# Fitting a minibinder around two tryptophan loops

Tryptophans on protein loops offer broad, greasy surfaces, but when they lie among charged residues, a binder must cover the rings while accommodating the charges. That was the problem posed by this site on 2-amino-4-hydroxy-6-hydroxymethyldihydropteridine pyrophosphokinase from Alphaproteobacteria.

Target sequence: MTELAKIYVALGANLPCDGLSPQETLTEALQRMSGRSVTPVSVSGYWTSPAWPDPARPAYVNAVAEIATDLSAGRLLRVLQDIEDGLGRERNMRWDSRTLDLDIVDYRGLVVDEAELTLPHPRAQERAFVLLPLQEIAPGWVHPVSKRGISELISCLSDEVLAETRPIR

Starting minibinder, 81 residues: RRLRLTAEEREEARAAFQRIEEILAAGERGRPLTEEQLDELADLFEDFNDEQRDKMDRPHRRRLARLYRAFMAAARRVEAQ

Predicted structure:
Amino acid sequence: MTELAKIYVALGANLPCDGLSPQETLTEALQRMSGRSVTPVSVSGYWTSPAWPDPARPAYVNAVAEIATDLSAGRLLRVLQDIEDGLGRERNMRWDSRTLDLDIVDYRGLVVDEAELTLPHPRAQERAFVLLPLQEIAPGWVHPVSKRGISELISCLSDEVLAETRPIR
Amino acid sequence: RRLRLTAEEREEARAAFQRIEEILAAGERGRPLTEEQLDELADLFEDFNDEQRDKMDRPHRRRLARLYRAFMAAARRVEAQ
């Protein structure tokens, strides 16, 4: 079971970064993972979701990737944070939200509850922009704590949130 | 529909809305907010994003969106100075 367990990362971007569209920013983030011993194995299609809490701001582009790595969960988080810092600072006012978000959704089913690291991601099961792309690449995924399958988790989301989260392709 | 705020989450949301409104009201008296106040606002909005984003009903989302716009306007005034 554990030797077959996989690692999933959620990606999101909503503003141009150094002349890159949000989709191009996510593609660049995946490329930078490869340069840091984090290999994307499977990547979902792109999805759009409204900016939150103010939907008048540019919409997000979201994806989920399965990755392979020898890095520990803590070192993986640091790599993802370094990529966020390198790509996600364009045109932000100091107190505005980050333009690129990279989150560990599930690290081989590991359950961690530490100050700087919580696994699985504490809110992934409540987010359409995570669950819908994850379902594309891992339809058999089971939440490591609740033991609920991804179809069940998606059925718990509101109709409004599901309707607002749409595939781009 | 399926995911709803618990009683504890609703009370946390109410307190957070009240605190956001209190901080923003201080800025409306013609004084820029301090960086410390802006940092607190950023944390409050991040908590909503992390904990309640996909469970919040539309009236509360619209209220939060208006408060977020006020937060951004207050932050722009501080950065302009």

All structures were computed, as was every verdict on whether binding rose, fell or held steady; nothing was measured.

The binder's second and third helices lay against the target's W52 and W95 loops, while the linker between those helices met the target's E126, R127 and F129. Each candidate was built on, and compared with, the best design so far. Substitutions always refer to the binder.

## Around the target's W52 and P53

Following L64Y, predicted binding was greatly reduced. The leucine, in helix 3, had nestled against the target's W52 and P53, whereas the tyrosine variant could not be placed reliably. The larger, rigid ring may not have fitted.

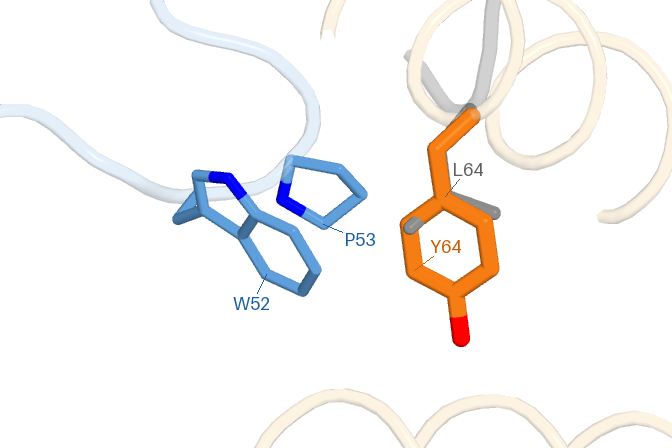
L64Y beside the target's W52 and P53, with the old side chain gray, the new one orange and target residues blue. Here and below, any dashes link polar atoms that lie close in one sampled model; a bond that most other predictions lack is treated as absent in the text.

With R2V+D39L+F45G+R76H, affinity was expected to fall steeply, and no dependable complex emerged. The binder's D39 had hydrogen-bonded to the target's W95, F45 had covered P53, R76 had rested on M93, and R2 had grazed C156. Leucine cannot make that hydrogen bond and glycine offers no side chain, but neither could be blamed alone.

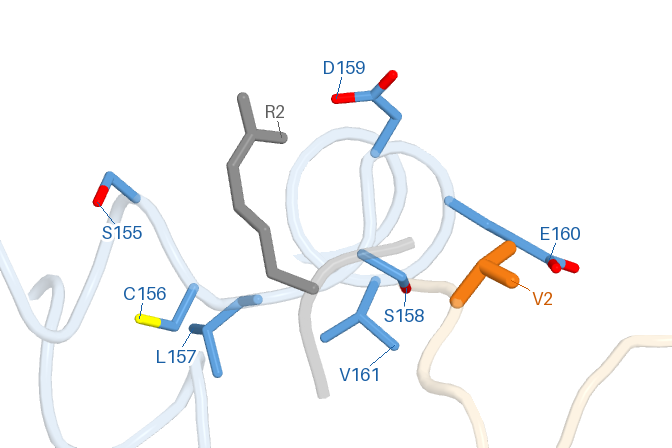
R2V, overlaid on the earlier design's pose, near target residues S155 to V161.

Modelled binding after N49H+R53K+A65D deteriorated badly, leaving the pose uncertain. The binder's N49 and R53 had both touched the target's W52. Its A65 had sat against the target's D54, where a new aspartate could plausibly have been repelled.

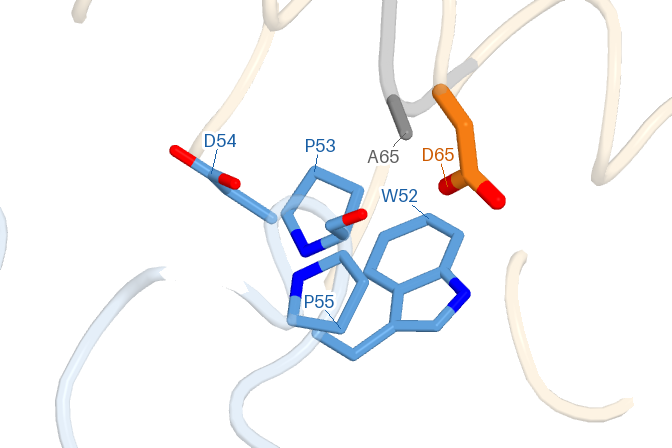
A65D near the target's W52, P53, D54 and P55.

## The binder's N-terminus

Once R1H was introduced, the binder was predicted to hold the target much as before. The arginine had only brushed the target's L157 and S158, and histidine merely skimmed S155 and C156. This peripheral substitution was not kept.

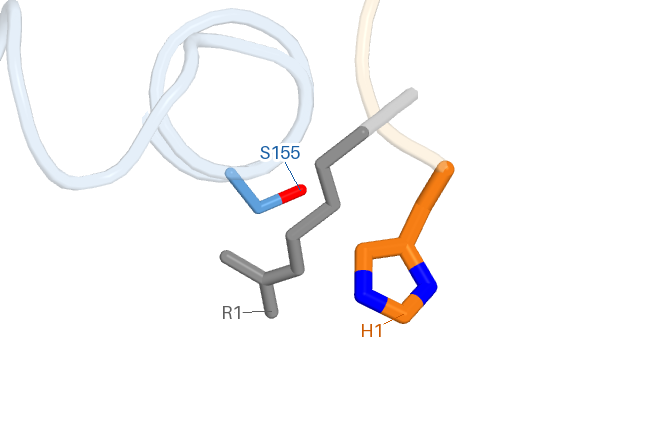
R1H near the target's S155, with the old binder overlaid on the new pose.

Following R2K, computed binding was enhanced. Where arginine had scarcely reached the target's C156, lysine hydrogen-bonded to the backbone of S155 and L157 and formed a salt bridge with D159. Its compact charged tip probably suited this cluster of oxygens better. R2K was carried forward.

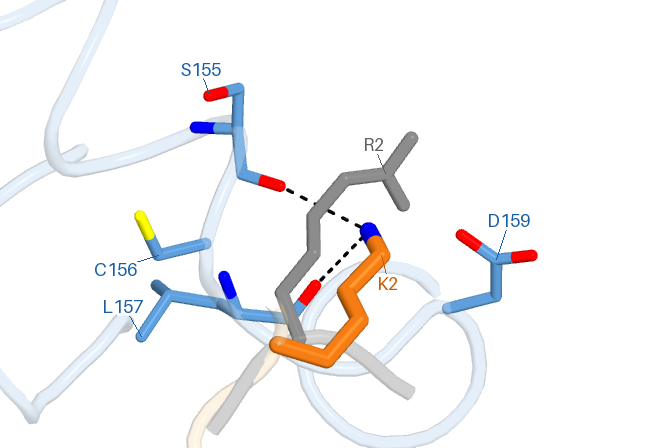
R2K with the target's S155, C156, L157 and D159.

## The W95 loop and the wider interface

With E35I+D54Y+R69W, affinity was expected to drop sharply, and the model found no convincing placement. The binder's D54 had touched the target's V161, while E35 and R69 had paired with the target's R94 and D54, respectively. Uncharged replacements could not preserve those salt bridges, which may have contributed.

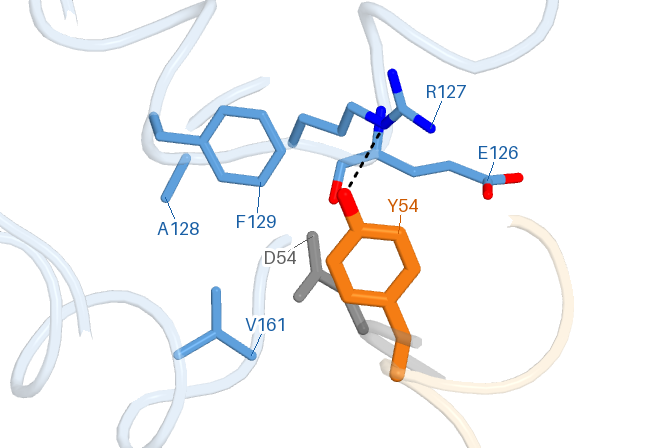
D54Y among the target's E126, R127, A128, F129 and V161.

Predicted binding after F71M weakened. Methionine still met the target's W95 from helix 3, but the binder's E35 lost contact with that ring and D39 lost its hydrogen bond to it. Despite new contacts elsewhere, a flexible chain apparently supported the tryptophan less well than phenylalanine.

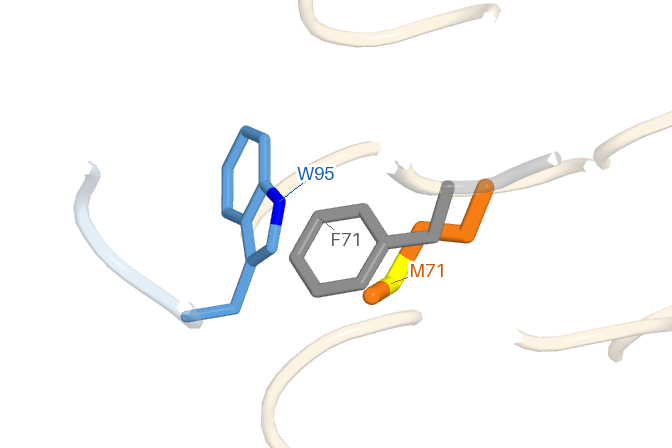
F71M against the target's W95.

Once K2R+N49D+D54E+M72R was applied, the modelled binder held the target more loosely. Restoring arginine at position 2 erased the lysine's contacts, and the binder's D49 left the target's W52 for R123. The new E54 hydrogen-bonded to the target's S158, while R72 traded M93 for a salt bridge with D96, uncomfortably near the positive R57. Only the reversal at position 2 had separate evidence against it.

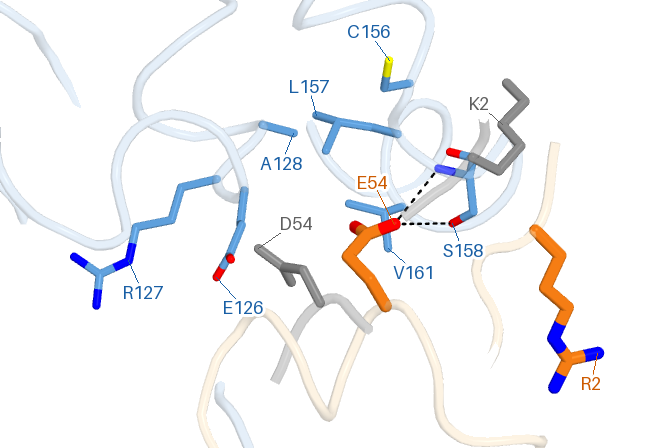
D54E and K2R with the target's E126 to A128, C156 to S158, and V161.

Following L38V+N49S+R58E, predicted binding was reduced. Valine still reached the target's W95, but serine hardly touched W52, and reversing the charge at binder position 58 removed a salt bridge to the target's E160. Either loss could have mattered.

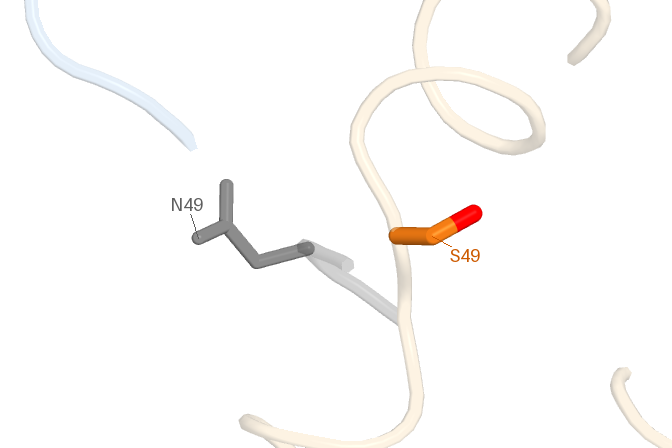
N49S, with the old binder overlaid on the new pose and no target residue close enough to draw.

With Y68H, affinity was expected to stay put. Histidine lay against the target's P53 and R57 as tyrosine had, suggesting that either flat ring would serve here in helix 3. Tyrosine was retained.

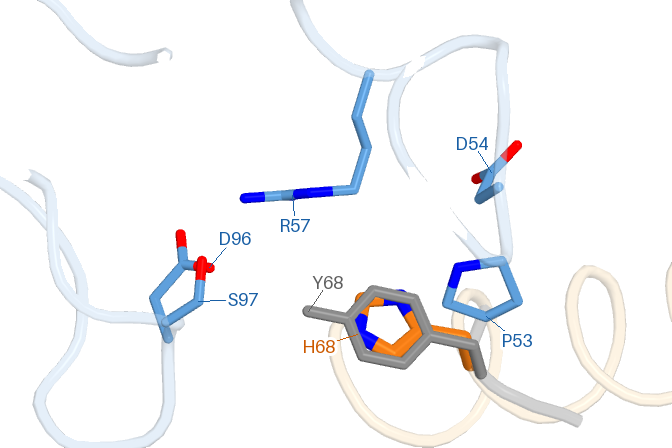
Y68H near the target's P53, R57 and D96.

## The linker and the start of helix 3

Computed binding after D50E+R53S+D54Q improved. At the end of helix 2, the binder's E50 kept its backbone hydrogen bonds to the target's R123 and R127 and added salt bridges to both. In the linker, S53 gave up the target's F129 but made a backbone hydrogen bond with W52. The binder's Q54 moved from V161 to lie along E126, R127 and F129, hydrogen-bonding to the backbone of A128.

A neutral amide can donate hydrogen bonds and avoids repulsion from the target's E126, which may explain its fit. No substitution was isolated, and all three were carried forward.

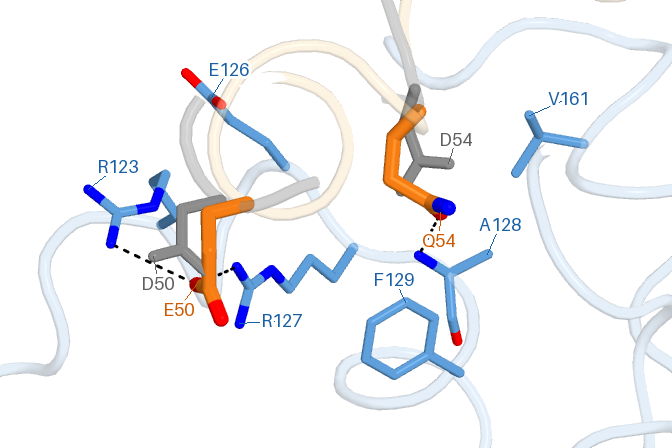
D54Q and D50E with the target's R123, E126 to F129, and V161.

Once R58V+L64R+F71L was introduced, the binder was predicted to bind far more loosely, with no trustworthy pose. The combination removed the partner of the target's E160, put a charge where leucine had covered W52 and P53, and withdrew an aromatic ring from W95.

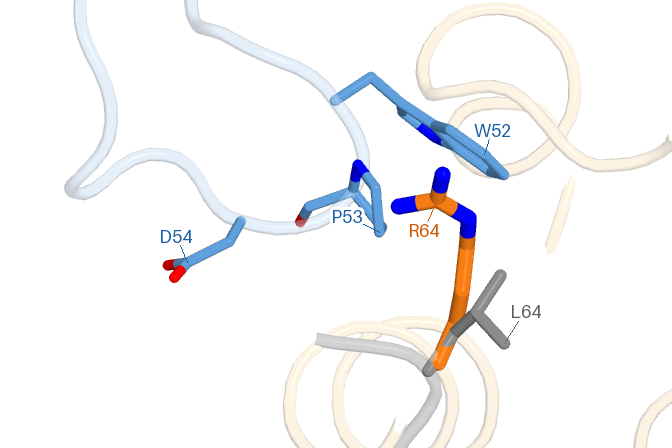
L64R, overlaid on the earlier design's pose, beside the target's W52, P53 and D54.

Following L38M+R61V+A65L+E79M, predicted binding was severely reduced and the binder's position became doubtful. Its L38 and E79 had flanked the target's W95, A65 had lain against the target's D54, and R61 had paired with E160 and E164. Lost charge and added bulk were both possible causes.

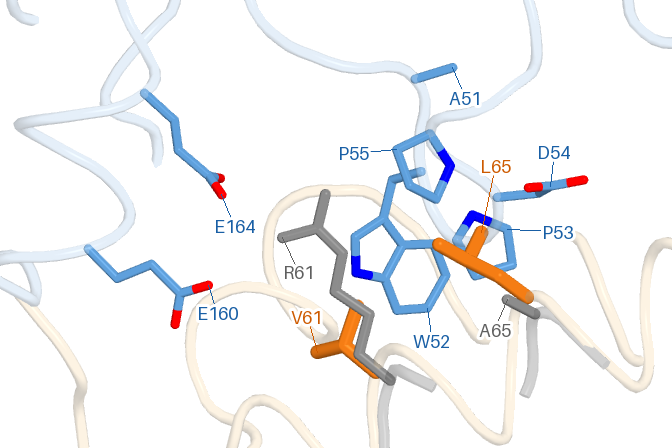
R61V and A65L, overlaid on the earlier design's pose, near the target's W52 to P55, E160 and E164.

With R61L alone, affinity was expected to plunge, again without a reliable complex. Arginine had both leaned on the target's W52 and reached E160 and E164. Leucine, like the valine before it, could offer only hydrocarbon, so the long, charged side chain appeared important.

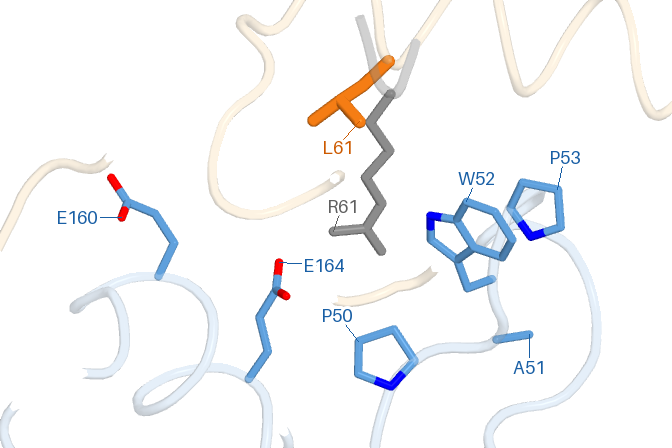
R61L near the target's W52, P53, E160 and E164.

Modelled binding after N49W+Q54S+L64I+R69M deteriorated drastically, and no credible arrangement was found. The binder's N49 and L64 had bordered the target's W52, Q54 had stretched along E126, R127 and F129, and R69 had paired with the target's D54. Altered shapes, shorter reach and lost charge could not be disentangled.

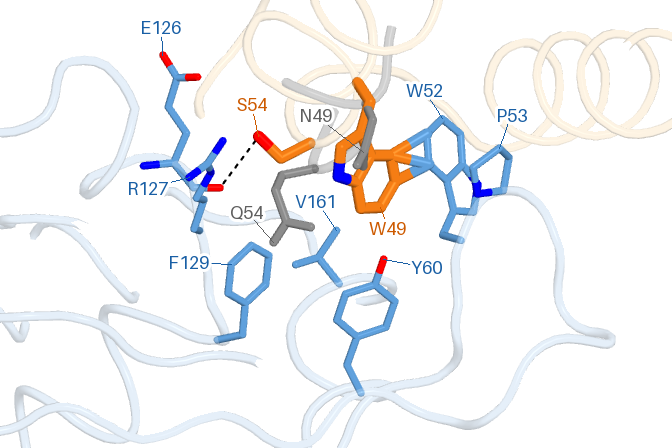
Q54S and N49W among the target's W52, Y60, E126, R127 and F129.

## The target's R123 and E126

Once E51D was applied, the binder was predicted to hold the target much more weakly. The glutamate in helix 2 had only grazed the target's R123 and E126. Aspartate formed salt bridges with R123 and R127 but brought its negative charge close to E126, while the binder's N49 slipped off W52 and K2 off C156. Repulsion and rearrangement may have outweighed the new pairings, though the contacts did not clearly explain so large a loss.

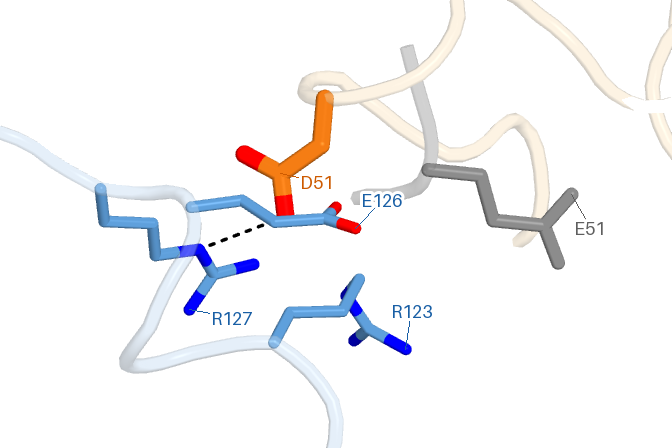
E51D with the target's R123, E126 and R127.

Following L3F+N49R+E50D+E51R, predicted binding was enhanced. The binder's F3 preserved leucine's contact with the target's E126 and its backbone hydrogen bond to C156, while spreading over Q125, C156 and L157. Its R49 stayed on the target's W52 and reached D101 for a salt bridge, and R51 rested against R123. Aspartate at position 50 kept the glutamate's interactions, suggesting that either acid would do. Broader packing and better charge matching probably helped, although credit could not be divided. All four were kept.

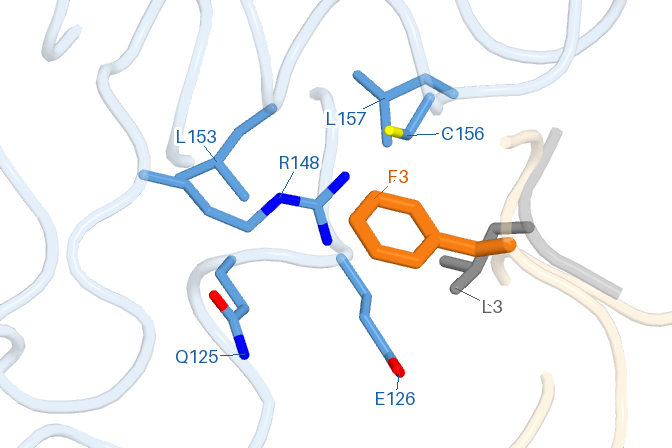
L3F among the target's Q125, E126, R148, L153, C156 and L157.

## What the target asks of a binder

That candidate was the best overall, with a confidently modelled interface and far stronger predicted binding than the start. It carried R2K+L3F+N49R+E51R+R53S+D54Q.

Final sequence: RKFRLTAEEREEARAAFQRIEEILAAGERGRPLTEEQLDELADLFEDFRDRQSQKMDRPHRRRLARLYRAFMAAARRVEAQ

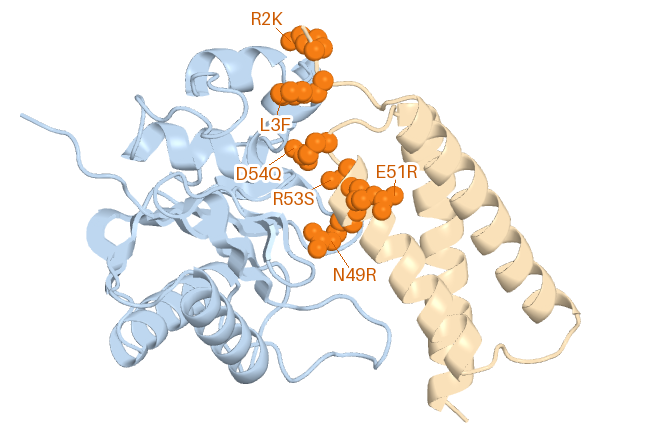
The final complex, with the target pale blue, the binder pale orange and side chains that differ from the start as orange spheres.

The predictions favored hydrophobic cover for both target tryptophans: the binder's F48 and L64 on W52, and L38 and F71 on W95, edged by the acidic E35, D39 and E79. Tyrosine or histidine at binder position 68 suited the target's P53 and R57.

Around that core, the best-supported charges were the binder's K2, by the target's D159, and R61, by E160 and E164. Evidence from combinations also favored an acid at binder position 50 facing the target's R123 and R127, together with F3, R49, R51, S53 and Q54, and retention of R58 and R69 opposite target acids.

The predictions argued against tyrosine at binder position 64, methionine at 71, leucine at 61 and aspartate at 51. They favored new salt bridges only where the surrounding charges and packing could accommodate them.